The starting design is an 88-residue helical minibinder against a bacterial protein of the nuclear transport factor 2 family.

Target: MKTTFTAKSVALITLFVFGCTHSTSITESEVIKAINNFFSALDVEKFDRNRVADLVTNDFRIYEMENDFTLEQFFEYVDSQSQGLSATSWELSNYTVSIDEHSAHVHYSNKGEFVMTDDKGNEKTLHIEWLESAYFVQENGVLKLKFLHSDDITKENSTDSE

Starting design: MRLYEEIIRVLERILELAERRNKNDKRYGFLFFRFRSYINRGRAEKASSFADVFEFLFKDDPELQAAIAEYNRLRDERRAERRRRRRR

Co-folded model of the target and the binder:
């Protein structure tokens, strides 16, 4: 009686509660995709201010290198940083996602490669590493990045970097 | 010993030379901004790959190349000193 009845009733109630909880809920894969889309939109070859603006909230802030940037200040920063770069890439890994009803947080490792090319086509690649934290809010069913914090953890290169 | 302070001082000279000679060239904003931040935060270890990029980009600037060579010498000396300290 108790176990069988309780199990059947709990299964039905759990199914309803589970279904209601997940009807419009944010998923871990959506959060990971959203932060990867943000860095993809920053790729020096594909950078478009409108694409980035569509991914963030109106009050977006990014903290990097001891600066607190608005979106417009961030665009100016990106412009000044991308002028001498011929290629960029970011490899995100080690995600930890926390999800609430209308918001999400993710922290992760980020390895960046920044290629500079001289007038003869010779290349030199700069490597930077971060630990990052990103906060998303859901607006009209769409995840928007509200805040990104990047902590530069780059190491000394040479033989110590092997 | 003041080896680390000498390293910071030479890194400051590298930045001063590069900024003064390339002040309005937007191509170098990435290098100057981050290199300065590393110097200001006393993180000379993070600056090593940036110095390599300065050497690469400014091959035709003998004063800047000389400053980079001095940095490389001091950095190698510091690495050797650290290895000796680890052995004993």

Binder helices 2 and 3 lie against the target's strands and adjoining loops. Binder F30, F50 and V53 gather around target L126, while R34, R41 and K46 pair with acidic side chains. Arginines on helix 4 reach target E156.

All structures and outcomes here are computed, each effect being judged by how a prediction model rates the interface, with nothing measured in a lab. Every trial swaps binder residues in the parent, the best design so far.

## Trial 1

What does R41->Q/F56->P do to the starting design?

Predicted affinity falls sharply, and no reliable pose emerges. In the parent, R41 pairs with target E66, and F56 rests on target D118 and N122 through K124. Glutamine lacks the charge, and proline may disrupt helix 3.

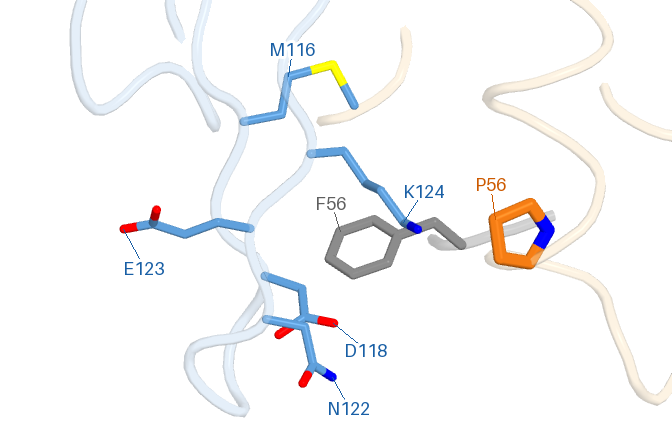
F56->P near target D118 and K124, with the old side chain gray, the new one orange and target residues blue. In every panel, a dashed line is a polar contact in that particular model; the text follows the consensus of the predictions, so the two can differ.

## Trial 2

How does S37->V/E45->Y/F56->T fare?

It is far inferior by the score, and its placement is uncertain. S37 only grazes target M65, and E45 bonds to target E156 backbone to backbone. Valine and threonine both favor helices poorly, and threonine may cover too little of the patch under F56.

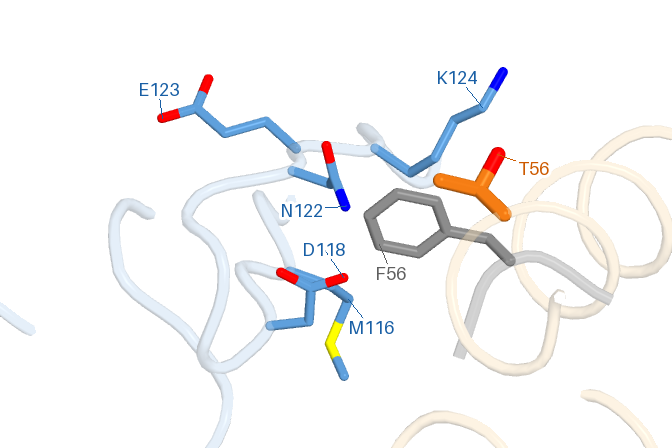
F56->T beside target D118, N122, E123 and K124.

## Trial 3

What follows from R2->S/V53->M?

Predicted affinity rises, and this becomes the parent. Position 2 stays clear of the target. On helix 3, valine reaches only target L126, whereas the longer, flexible methionine also meets target M116 and K124. That wider nonpolar contact plausibly outweighs a lost salt bridge between binder R82 and target E156.

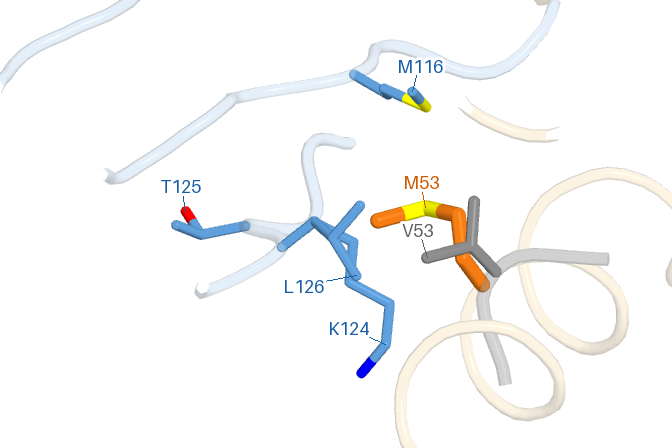
V53->M among target M116, K124 and L126.

## Trial 4

What is the effect of R27->K/Y38->F/R79->L/R86->K?

The set is predicted to be very harmful. K27 keeps the salt bridge to target D119 but loses a backbone bond to target G84. F38 has no hydroxyl to offer target D152, and L79 cannot pair with target E156. Position 86 makes no lasting contact. Several polar losses may add up.

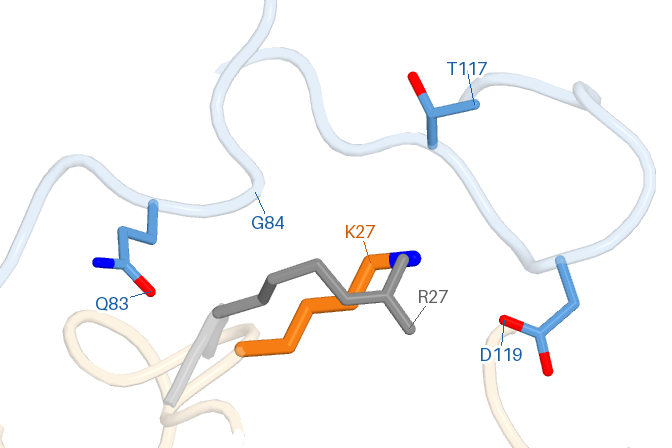
R27->K near target G84 and D119.

## Trial 5

Does L31->Q/F56->H/L57->A help or hurt?

It is predicted to impair binding severely, leaving no dependable pose. The parent's L31 lies against target M116, and F56 and L57 against target D118. All three replacements are smaller or more polar, which probably thins the nonpolar cover there.

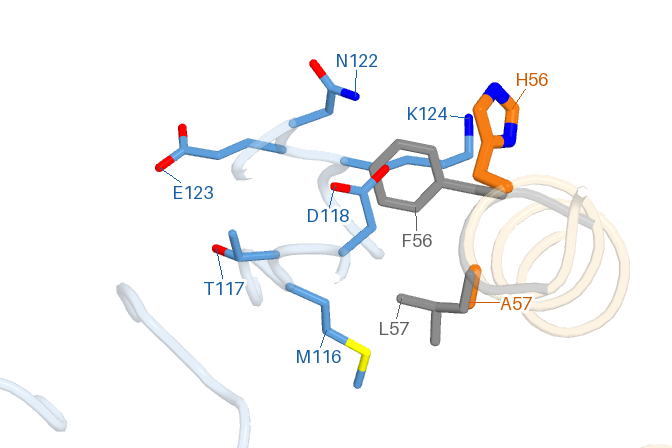
F56->H/L57->A near target D118 and K124, with the variant laid onto the parent's pose.

## Trial 6

Where does E45->M/M53->L rank?

By the score, it is far inferior. L53 meets the same target residues as methionine. M45 loses the backbone bond to target E156, and binder F50 leaves target I128. Helix 3 may sit less well, though these contacts hardly explain so large a drop.

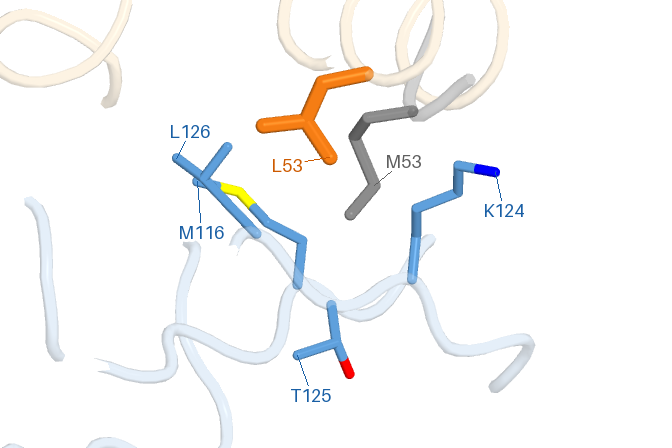
M53->L beside target M116, K124 and L126.

## Trial 7

What happens with L31->Q/Y38->F/F56->H?

Predicted affinity falls steeply, and the binder cannot be placed with confidence. Two swaps repeat trial 5, so that trial's L57->A is not needed for such a collapse. Here the hydroxyl that bonds to target D152 is also removed.

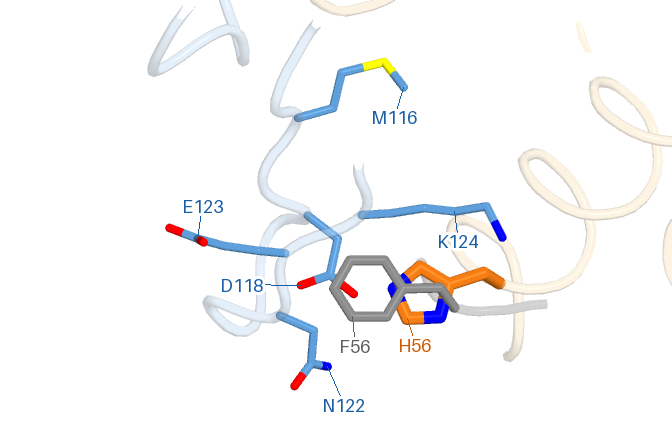
F56->H near target D118, N122 and K124.

## Trial 8

How does F33->M/F56->Q compare with the parent?

The pair is predicted to be strongly harmful. On helix 2, M33 keeps target Y77 and Q81 but loses M65. Q56 retains only target K124 of the four residues under the original ring. Broad aromatic faces seem to suit these patches better than slender chains.

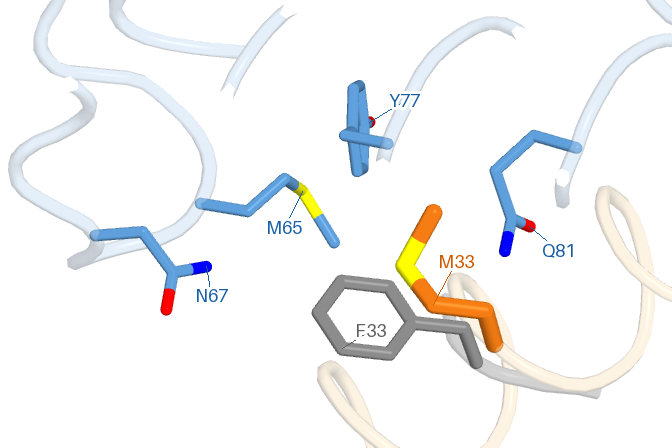
F33->M among target M65, Y77 and Q81.

## Trial 9

What comes of Y28->S/F30->M/M53->I?

A large fall in predicted affinity. F30 spans target Q81, F114, M116, L126 and I128, but M30 keeps only F114 of these, adding a backbone bond to target Y77. The pose shifts, with S28 brushing different target residues, while I53 keeps methionine's partners. Poorer filling of the hydrophobic cluster is a likely cause.

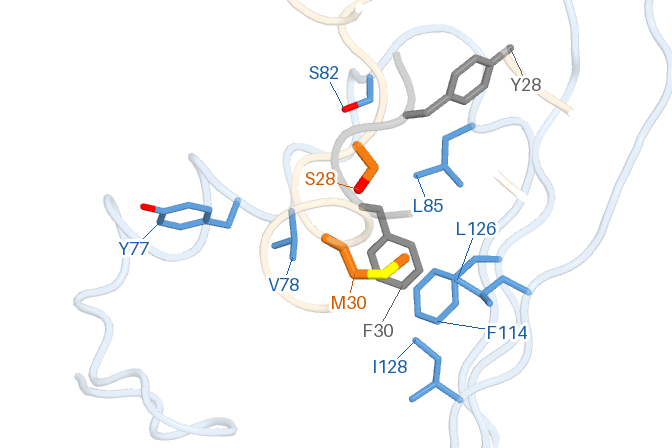
F30->M/Y28->S near target Y77, F114, L126 and I128.

## Trial 10

Which way does Y28->N/F50->E move the prediction?

It is predicted to impair binding greatly. Loop residue N28 gains contact with target M116, but E50 abandons target L126 and I128. A carboxylate is costly to bury against such greasy side chains, which may explain the loss.

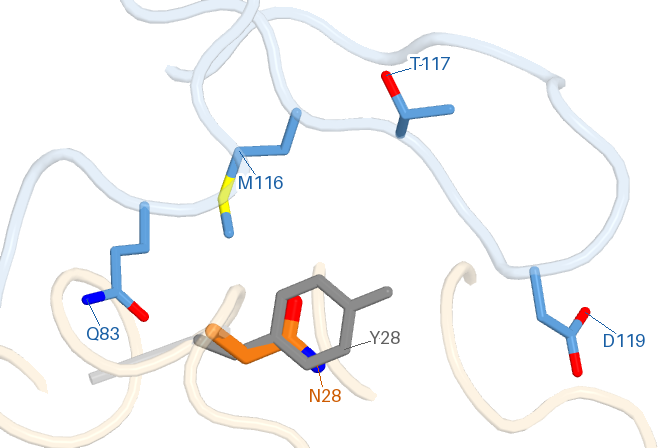
Y28->N near target M116, T117 and D119.

## Trial 11

What does G29->P/F30->L/F33->Y/R75->L do?

It is predicted to be harmless, with no clear gain, so the parent stays. P29 settles against target S80, Q81 and Q83, and Y33 adds a hydrogen bond to target N67. Meanwhile L30 keeps only target Q81 and F114, and L75 leaves target E156. Gains and losses may cancel.

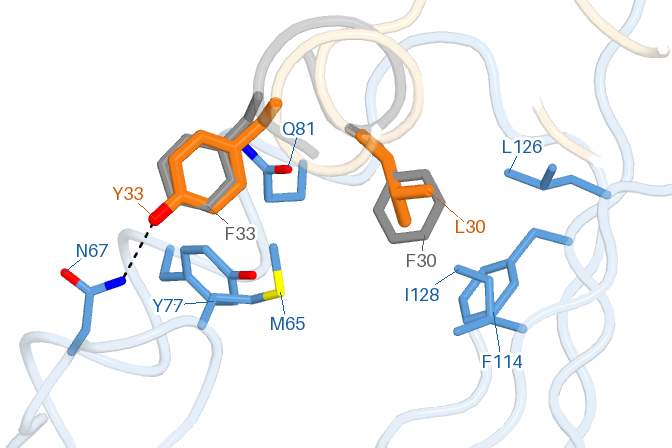
F30->L/F33->Y near target N67, Q81 and F114.

## Trial 12

How does R27->E/Y38->G turn out?

Predicted affinity falls a long way. E27 reverses the charge that paired with target D119. G38 gives up both packing and hydrogen bonding at target D152, and may loosen helix 2. Binder R41 and K46 also lose their salt bridges.

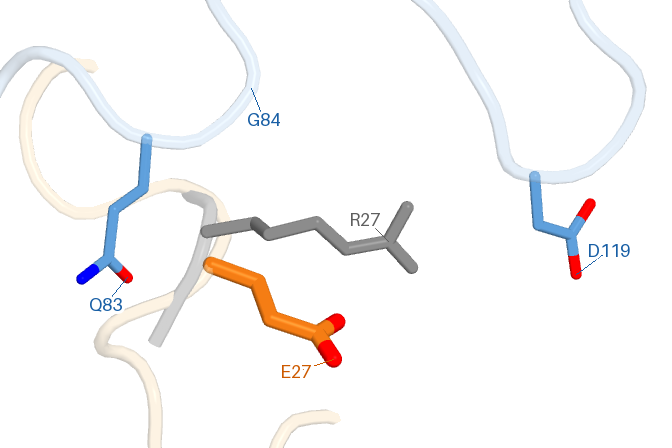
R27->E beside target Q83, G84 and D119.

## Trial 13

What changes with R34->H/S48->K?

Predicted affinity holds about level, and the parent is kept. The pose shifts, and H34 loses the salt bridges to target E64 and D152, yet still lies against target M65 and I128 and bonds to target Y77. K48 makes no persistent contact. Packing at 34 may matter more than charge.

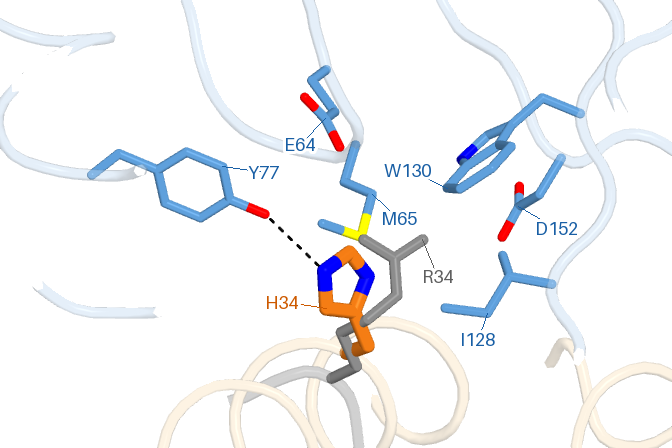
R34->H among target E64, M65, Y77, I128 and D152.

## Trial 14

Is L31->V/R34->Q/L57->M superior or inferior?

It is inferior by the score. V31 still meets target M116, but M57 leaves target D118. Q34 bonds to target E64 and keeps I128, yet gives up both salt bridges and, unlike histidine, M65. As the pose shifts, binder F33 also loses target M65, so uncovering it may contribute.

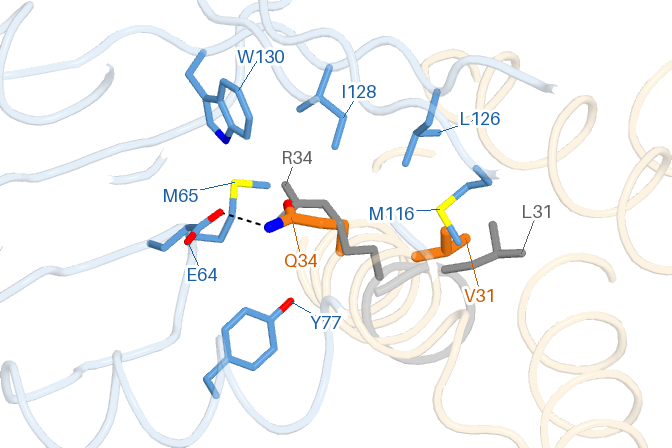
R34->Q/L31->V near target E64, M65, M116 and I128.

## Trial 15

What results from F30->R/R41->H/R79->N?

These swaps are predicted to be highly harmful. R30 leaves the hydrophobic cluster for target Y77 and V78, probably because its charge fits the cluster poorly. H41 and N79 give up salt bridges to target E66 and E156, respectively.

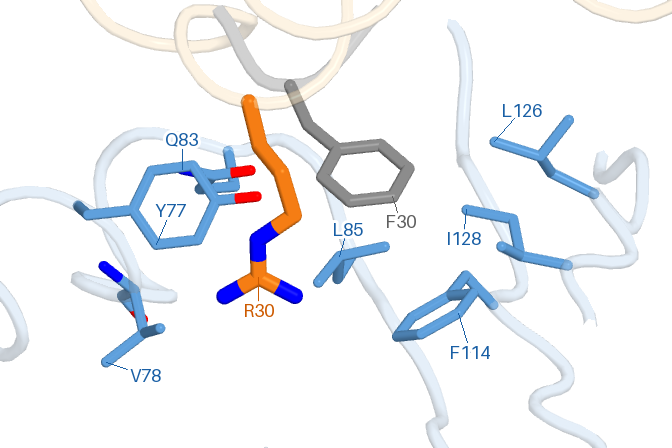
F30->R near target Y77, V78 and F114.

## Trial 16

How does G29->P/F33->Y/K46->Y/F50->H fare?

It is predicted to improve binding and becomes the parent. As in trial 11, P29 meets target Q81 and Q83, and Y33 bonds to target N67, but now F30 remains. Y46 trades a salt bridge for wider packing along target D152 through T154, keeping its bond to the D152 backbone. H50, unlike glutamate, holds target L126 and I128. No single swap can take the credit.

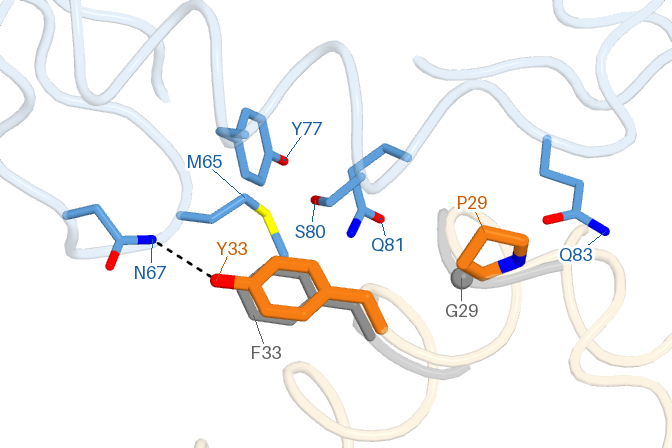
F33->Y/G29->P near target N67, Y77, Q81 and Q83.

## Trial 17

What does E12->L/S37->F/S49->P do?

The set is predicted to be helpful and is carried forward. L12, on helix 1, stays away from the target, and P49 only skims target L126 and H127, as serine did. F37 covers target M65 and E66, where serine scarcely reached. That added burial is the likeliest explanation.

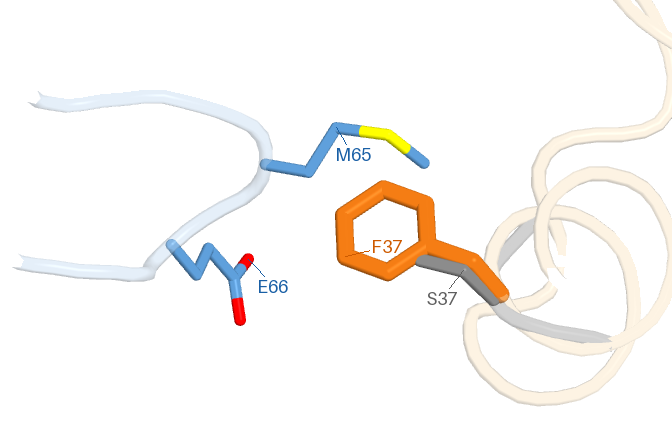
S37->F beside target M65 and E66.

## The resulting design

The best design combines trials 3, 16 and 17. It is far superior to the start by the score, and its predicted interface is confident.

Final design: MSLYEEIIRVLLRILELAERRNKNDKRYPFLFYRFRFYINRGRAEYASPHADMFEFLFKDDPELQAAIAEYNRLRDERRAERRRRRRR

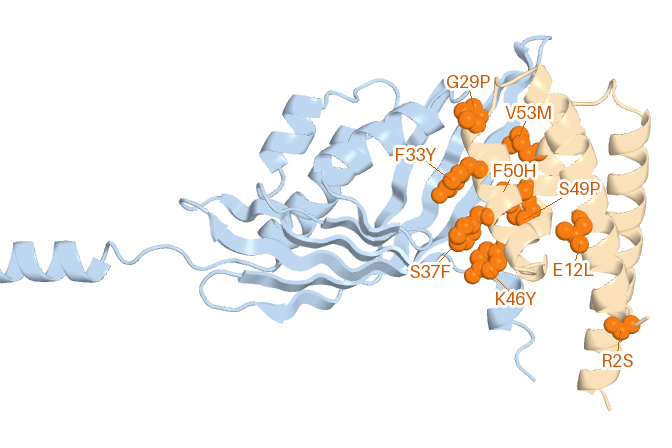
The whole final complex, with the target pale blue, the binder pale orange and side chains that differ from the start as orange spheres.

## What this target wants

The predictions favor broad packing against the target's hydrophobic residues: binder F30 at target F114, L126 and I128, binder L31 and M53 at target M116, and aromatic rings at 33 and 37 over target M65. They also favor F56 against target D118 and K124, tyrosine at 46, an uncharged ring at 50 and proline at 29. Because swaps come in groups, each preference is an inference.

Around this core, the favored pattern is arginine at 27, 41 and 79 facing target D119, E66 and E156, with the hydroxyls of binder Y33 and Y38 reaching target N67 and D152. Position 34 appears to accept arginine or histidine.

The predictions argue against charges at 30 or 50, an acid at 27, and giving up F56 or Y38: every variant replacing either of those two ranks far below its parent.